# Nanobody variants against a bacterial Fido domain protein

The target was a bacterial Fido domain-containing protein, possibly one domain of a longer chain. The site was a largely helical surface of nonpolar side chains and glutamates, with adjoining strand and loop residues.

Target sequence: MKEPHWLGESSVRVLHGLVVEVHGGDAALRDERRLAGALARPRQQFAYGDRTLTKLAATYAAGIVQGHPFVDGNKRTGFMAAAAFLELNGRSFEAPEVEVVLQTLGLAAGEVTEAQYAIWLEKHTRSIKAKPKKRRK

Starting nanobody (VHH) sequence: EVQLVESGGGLVQPGGSLRLSCAASGFIFILYIMSWVRQAPGKGLEWVATINSIGNRTDYVDSVKGRFTISRDNAKKSLYLQMNSLRAEDTAVYYCARRFLFGTDPDYRGQGTLVTVSS

Predicted starting complex, target first:
């Protein structure tokens, strides 16, 4: 597998903004270093040979959910980062809302391991077929 | 599976109005910028309108500005196009299309709904 397209800090802050806009809460970044650390983890795991997209996505989720870089919205943002990473790399994710809530709360509480979260992501992730030809923006 | 299902097309007289709907399923709707595109008989695809993820920024092709309004309901995973003051040149099959928020190109388009504007 070639190197995946990575989510950067600016993209994750956009996702956080969407979460806060929809669900409310404080839009403030609590700790920029925790955010940078969370985003470095998937790259580090890829470098050490763990190249499964759903495992890397789970690492994004765990870093944000457990690292709490934002004042509010860390759980939803962590999930959204995992889903967006998969999408960026040609994998479409969808699961029932109740499962998203339960799995992500479990991840936050340490009751769902990062590895278990990756398995759950894999169950609900499908490859995107070849894109149709673009006609306009 | 990803689905975009358009509806609301039909036959209307010039000056009339129609409201198109697009029901989305199989993907996380808020991660997508949504667009309407259309294809007139014997022509290529023409972009009509785009709306951002939250629904607070829109853009339109000049020929429909002031007559068409794009909107979305993220809770219902639905996209809409309100078409007023319809003209014969608006006759086309209308498609909804999605583009990943951090992507560059649309990656999925529905089956379309036919709008015919005729006397």
């Amino acid at each position: 597998m070639k190197e995946p397209h990575w989510l950067g800090e600016s993209s994750v802050r956009v996702l956080h903004g969407l979460v806060v806009e929809v669900h409310g809460g404080d839009a403030a970044l609590r700790d920029e270093r925790r955010l940078a650390g969370a985003l470095a983890r998937p790259r580090q795991q890829f470098a050490y040979g763990d190249r499964t997209l759903t495992k890397l996505a789970a690492t994004y989720a765990a870093g944000i959910v457990q690292g709490h870089p934002f004042v509010d919205g860390n759980k939803r943002t962590g999930f959204m980062a995992a889903a967006a990473f998969l999408e960026l790399n040609g994998r479409s994710f969808e699961a029932p809302e109740v499962e998203v809530v339960l799995q992500t709360l479990g991840l936050a509480a340490g009751e769902v391991t990062e590895a278990q979260y990756a398995i759950w992501l894999e169950k609900h992730t499908r490859s995107i077929k070849a894109k149709p030809k673009k006609r306009r923006k | 599976e990803v689905q975009l299902v358009e509806s609301g097309g039909g036959l209307v007289q010039p000056g009339g109005s129609l409201r198109l709907s697009c029901a989305a399923s199989g993907f996380i709707f808020i991660l997508y910028i949504m667009s309407w595109v259309r294809q007139a008989p014997g022509k290529g695809l023409e972009w009509v309108a785009t709306i951002n993820s939250i629904g607070n920024r829109t853009d339109y092709v000049d020929s429909v500005k002031g007559r068409f309004t794009i909107s979305r309901d993220n809770a219902k995973k639905s996209l809409y196009l309100q078409m007023n003051s319809l003209r014969a040149e608006d006759t086309a099959v209308y498609y909804c299309a999605r583009r990943f928020l951090f992507g560059t190109d649309p990656d999925y388009r529905g089956q379309g709904t036919l709008v015919t504007v005729s006397s």

All structures and outcomes were computed, and none was tested experimentally. Numbering is sequential along each chain and follows no antibody scheme.

In the starting model, binder CDR1 lay against target F79, M80, A83, A84 and E87, while CDR2 met target L18 and E21. CDR3 covered target L7, S11, V14, L15, A84, E87 and L88. Each variant was made from, and compared with, the best design up to that point, called the template.

## 1. F27->L, F100->H and L101->R

Binder F100 rested on target A84, E87 and L88. Binder F27 only grazed target S92, F93 and E94, as binder L101 did target V14, L15 and L18. For these substitutions, the model expected binding to fall sharply.

The variant could not be placed reliably and was dropped. A more polar ring at 100 and a charge near the target's leucines may both have suited this nonpolar surface poorly.

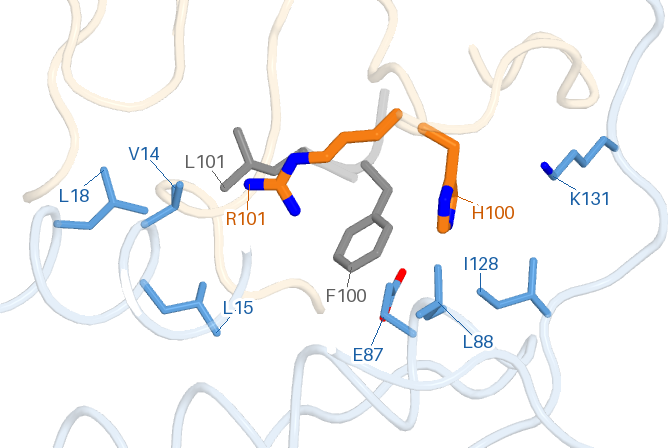
L101->R and F100->H laid onto the template's pose near target V14, L15, L18, E87 and L88, with old side chains gray, new ones orange and target residues blue. In every panel, a dashed line is a polar contact in that particular model; only those that persist from model to model count as bonds in the text.

## 2. I30->L, L31->A and I33->V

Binder L31 sat against target M80, A83 and A84. Binder I30 brushed target L18, V22 and M80, and binder I33 had no consistent partner. For predicted binding, the combination was detrimental.

No dependable pose emerged, and the template was kept. Alanine at 31 probably covered too little of the helix, although that change was not isolated.

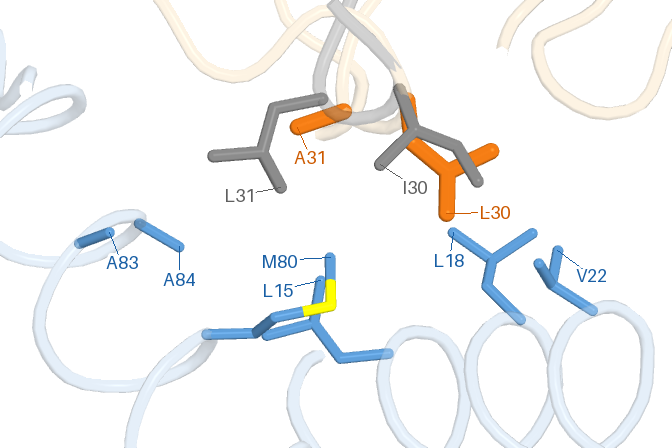
I30->L and L31->A beside target L18, V22, M80, A83 and A84.

## 3. I54->K and T104->Y

Binder I54, in CDR2, contacted target L18 and E21, whereas T104 in CDR3 made no lasting contact. The prediction was that the pair left binding about unchanged.

K54 met the same target residues, and Y104 found no steady partner. Lysine's hydrocarbon stem plausibly stood in for isoleucine, with no salt bridge to target E21 appearing. Neither substitution was retained.

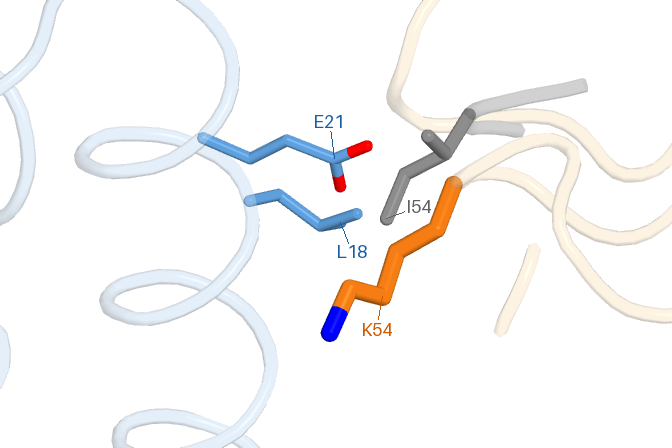
I54->K beside target L18 and E21.

## 4. F100->P and T104->D

These CDR3 substitutions replaced the ring lying on target A84, E87 and L88 and a threonine outside the interface. When assessed computationally, the variant underperformed the template.

Its placement was uncertain, and it was set aside. Proline likely sacrificed aromatic packing while restricting the backbone, and the added negative charge may have been unwelcome at a site bearing glutamates.

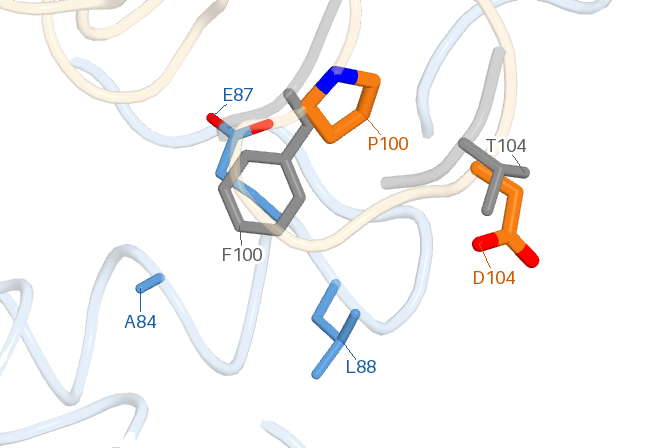
F100->P and T104->D with target A84, E87 and L88.

## 5. F27->Y and P106->F

Binder F27 lightly touched target S92, F93 and E94, and binder P106 skimmed target P132. The model expected binding to rise with this pair.

Y27 kept the same marginal contacts, and F106 had no stable partner, so the contacts did not explain the gain. The variant became the template.

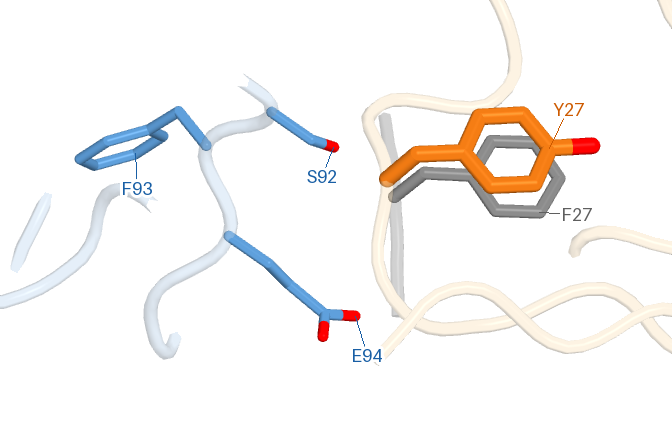
F27->Y beside target S92, F93 and E94.

## 6. Y27->F, I28->T and F100->G

Binder Y27 bordered target S92, F93 and E94, binder I28 pressed against target F79 and F93, and binder F100 covered target A84, E87 and L88. As far as modelled binding went, the set was strongly detrimental.

No reliable pose was found, and the template stood. Glycine removed the whole side chain at 100 and may have loosened CDR3, a reading consistent with variants 1 and 4.

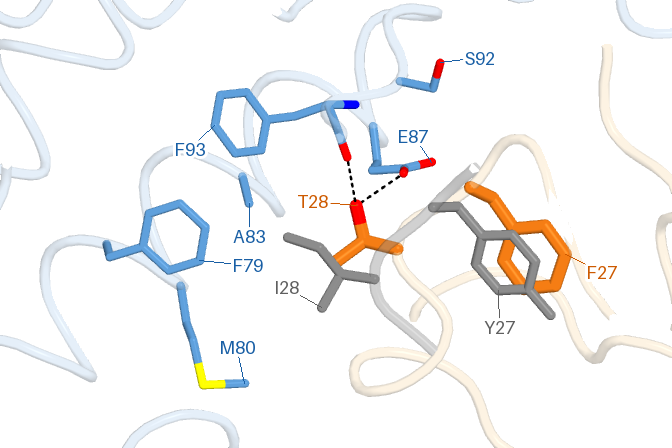
I28->T and Y27->F near target F79, M80, S92 and F93.

## 7. I28->K, F100->L and F102->W

Binder I28 contacted target F79 and F93. In CDR3, F100 lay on target A84, E87 and L88, and F102 on target L7, S11, V14 and L15. The prediction was that these substitutions greatly weakened binding.

The variant had no trustworthy placement and was discarded. Three nonpolar contacts had changed at once, so charge at 28, loss of the ring at 100 or bulk at 102 could each have contributed.

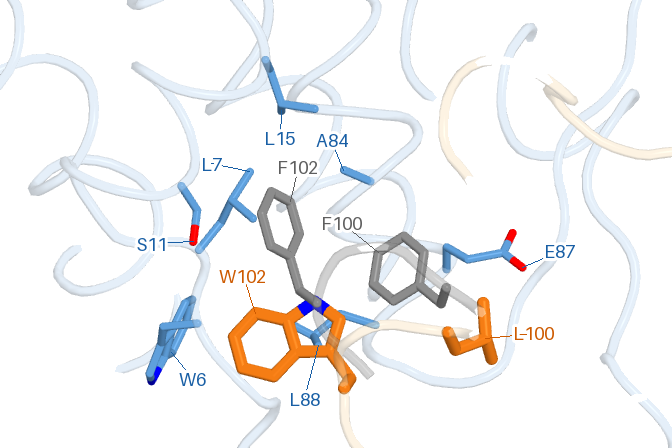
F102->W and F100->L laid onto the template's pose near target L7, S11, L15, A84, E87 and L88.

## 8. I28->F, I30->W and F102->L

Binder I28 leaned on target F79 and F93, and binder I30 just reached target L18, V22 and M80. Binder F102 covered target L7, S11, V14 and L15. In the computed comparison, the variant underperformed the template.

F28 contacted target F79 and M80 and formed a backbone hydrogen bond with target F93. W30 spread over target L18, V19, V22 and M80, while L102 retained only target S11. Binder I54, N56 and L101 gained contacts with target V22, E21 and L18, respectively, but binder G26 lost its backbone hydrogen bond to target S92.

The larger CDR1 rings may have shifted the binder, although these mixed changes did not clearly explain the decline. The template was kept.

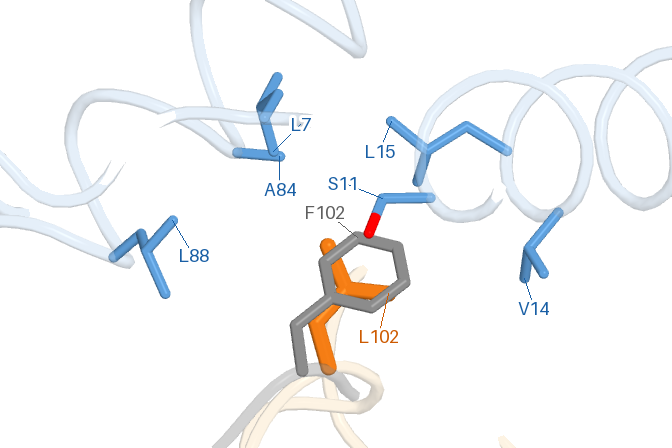
F102->L near target L7, S11, V14 and L15.

## 9. I28->T and T104->P

Binder I28 lay against target F79 and F93, while binder T104 had no regular partner. For this pair, the model expected binding to hold.

T28 hydrogen-bonded to the backbone of target F93 through both its backbone and its side chain. Binder I54 reached target V22, and binder N56 bonded to target E21. However, binder G26 lost its bond to target S92, and binder L31 lost contact with target M80.

Gains and losses apparently cancelled, and the template stayed. This tolerance of threonine pointed further toward F100->G as the main liability in variant 6.

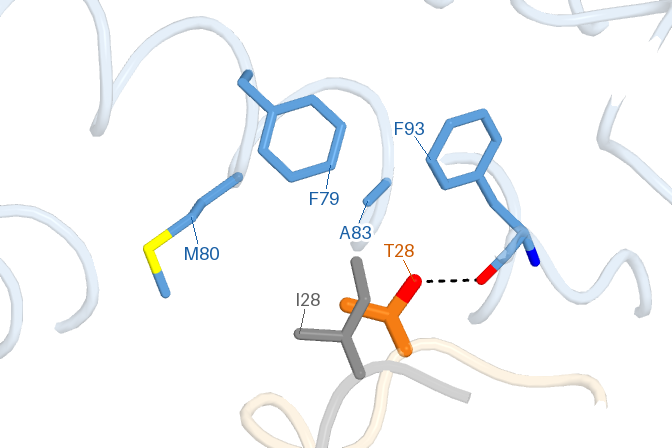
I28->T beside target F79, M80, A83 and F93.

## 10. Y27->H, L31->W and Y32->S

In CDR1, Y27 grazed target S92, F93 and E94, and L31 fitted against target M80, A83 and A84. Binder Y32 rested on target E87 and hydrogen-bonded to it. For predicted binding, the substitutions were highly detrimental.

The model settled on no clear pose, and the variant was dropped. Tryptophan may have been too large to lie so close to the helix, and serine too short to reach target E87.

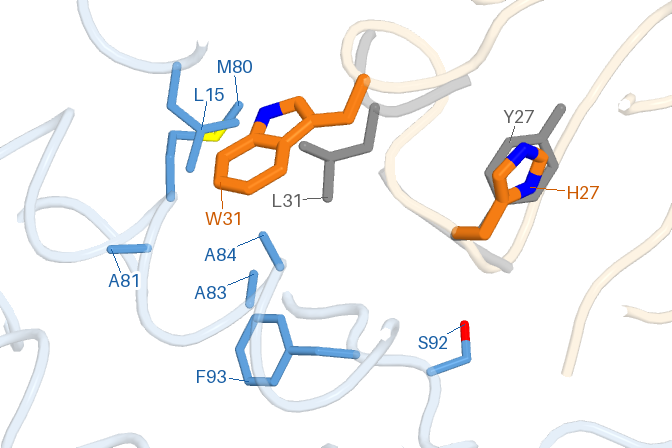
L31->W and Y27->H laid onto the template's pose near target M80, A83, A84, S92 and F93.

## 11. I30->L, T104->P and D105->N

Binder I30 made only glancing contact with target L18, V22 and M80, and binder T104 and D105 had no steady contacts. The prediction was that this set strengthened binding.

L30 now settled against those target residues, while P104 and N105 stayed off the interface. Leucine branches farther from the backbone than isoleucine, which may have improved the fit. A stiffer, less negative CDR3 could also have helped. All three substitutions entered the template.

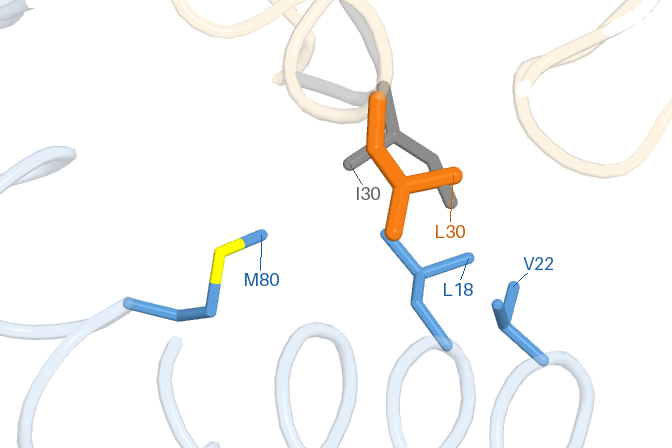
I30->L beside target L18, V22 and M80.

## 12. Y27->F, P104->T and F106->P

Each substitution restored a starting residue. Binder Y27 brushed target S92, F93 and E94, binder F106 now grazed target K137, and binder P104 had no consistent partner. On computed assessment, the variant fell far short of the template.

F27 kept the light contacts, and neither T104 nor P106 engaged the target steadily. The contacts did not explain so large a loss, which may have reflected altered CDR3 shape. The template was unchanged.

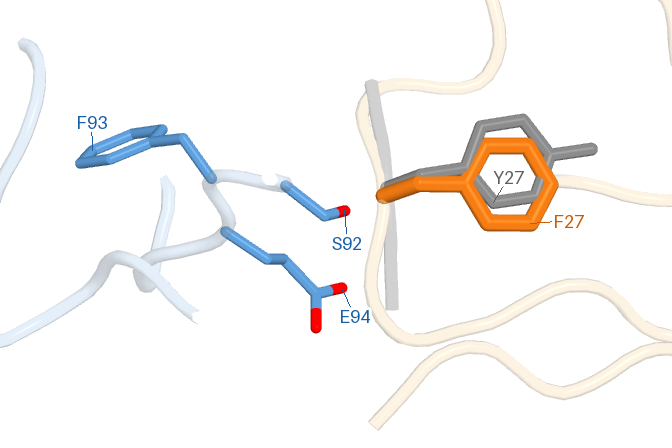
Y27->F beside target S92, F93 and E94.

## 13. Y27->F, Y32->F and F102->L

Binder Y27 skirted target S92, F93 and E94, and binder Y32 lay on and hydrogen-bonded to target E87. Binder F102 contacted target L7, S11, V14 and L15. Here the model expected binding to rise.

F27 remained peripheral, F32 stayed against target E87 without the hydrogen bond, and L102 covered target S11, V14 and L15. No new contact accounted for the gain, but the hydroxyl at 32 and the ring at 102 appeared dispensable. The result also suggested that variant 12 had suffered mainly from its CDR3 reversions. This variant became the template.

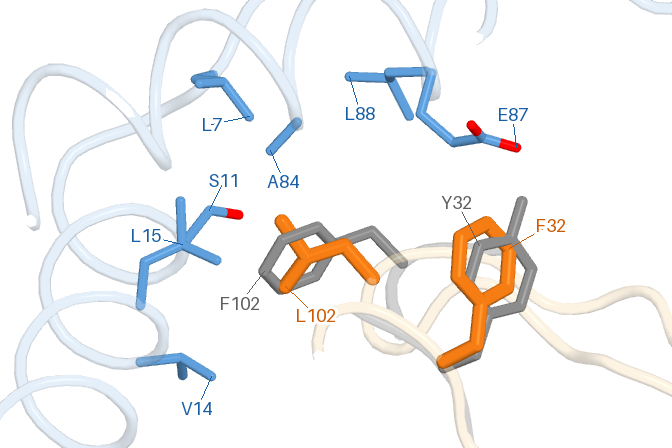
F102->L and Y32->F near target L7, S11, V14, L15 and E87.

## 14. L31->A and F100->L

Binder L31 contacted target M80, A83 and A84, next to binder F100 on target A84, E87 and L88. In terms of modelled binding, the pair was severely detrimental.

No credible pose remained, and the template was retained. Shrinking both side chains probably left this stretch of helix poorly covered, though their separate shares were unknown.

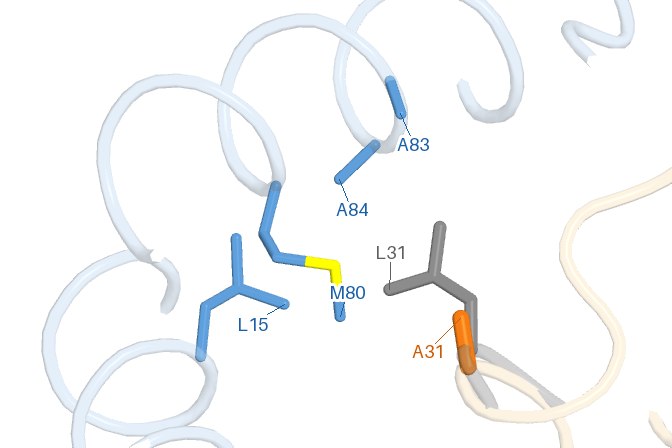
L31->A laid onto the template's pose near target L15, M80, A83 and A84.

## 15. L30->F, I54->T and R98->K

Binder L30 sat against target L18, V22 and M80, binder I54 touched target E21, and binder R98 formed a salt bridge with target E87. The prediction was that these substitutions weakened binding substantially.

The variant could not be positioned with confidence and was not adopted. Possible causes were crowding at 30, less nonpolar surface at 54, and lysine's failure to match arginine's reach and hydrogen-bond geometry.

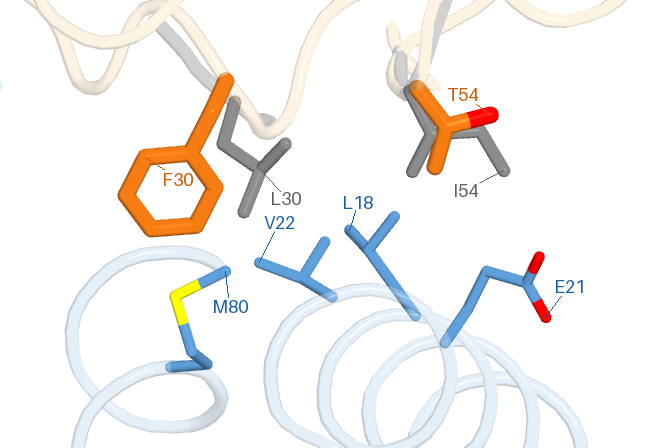
L30->F and I54->T laid onto the template's pose near target L18, E21, V22 and M80.

## Final design and target preferences

Variant 13 was the best overall, with predicted binding far better than that of the starting design. It carried I30->L, Y32->F, F102->L, T104->P, D105->N and P106->F.

Final sequence: EVQLVESGGGLVQPGGSLRLSCAASGFIFLLFIMSWVRQAPGKGLEWVATINSIGNRTDYVDSVKGRFTISRDNAKKSLYLQMNSLRAEDTAVYYCARRFLLGPNFDYRGQGTLVTVSS

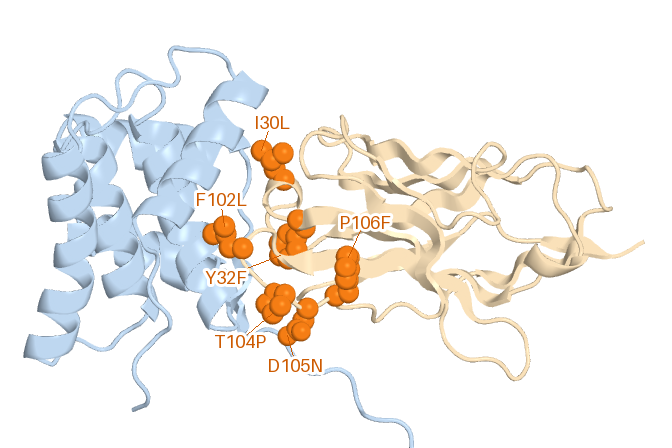
The final complex, with the target pale blue, the binder pale orange and side chains that differ from the start as orange spheres.

The predictions favored a nonpolar binder surface of well-matched size. Leucines at 30, 31 and 102 covered the helices around target L18, M80 and L15, respectively, and phenylalanines at 32 and 100 lay against target E87. Binder I28 met target F79 and F93, and binder I54 met target E21, although threonine at 28 and lysine at 54 appeared tolerated.

Polar contacts completed the modelled interface. Binder R98 and K77 formed salt bridges with target E87 and E94, respectively, and the backbone of binder G26 bonded to target S92 and E94. The favored CDR3 also included P104, N105 and F106, perhaps for loop shape.

The predictions disfavored every variant that replaced binder L31 or F100 or put an aromatic ring at 30, as well as the one reverting 104 and 106 together. Because substitutions always came in groups, these position-by-position preferences remained inferences.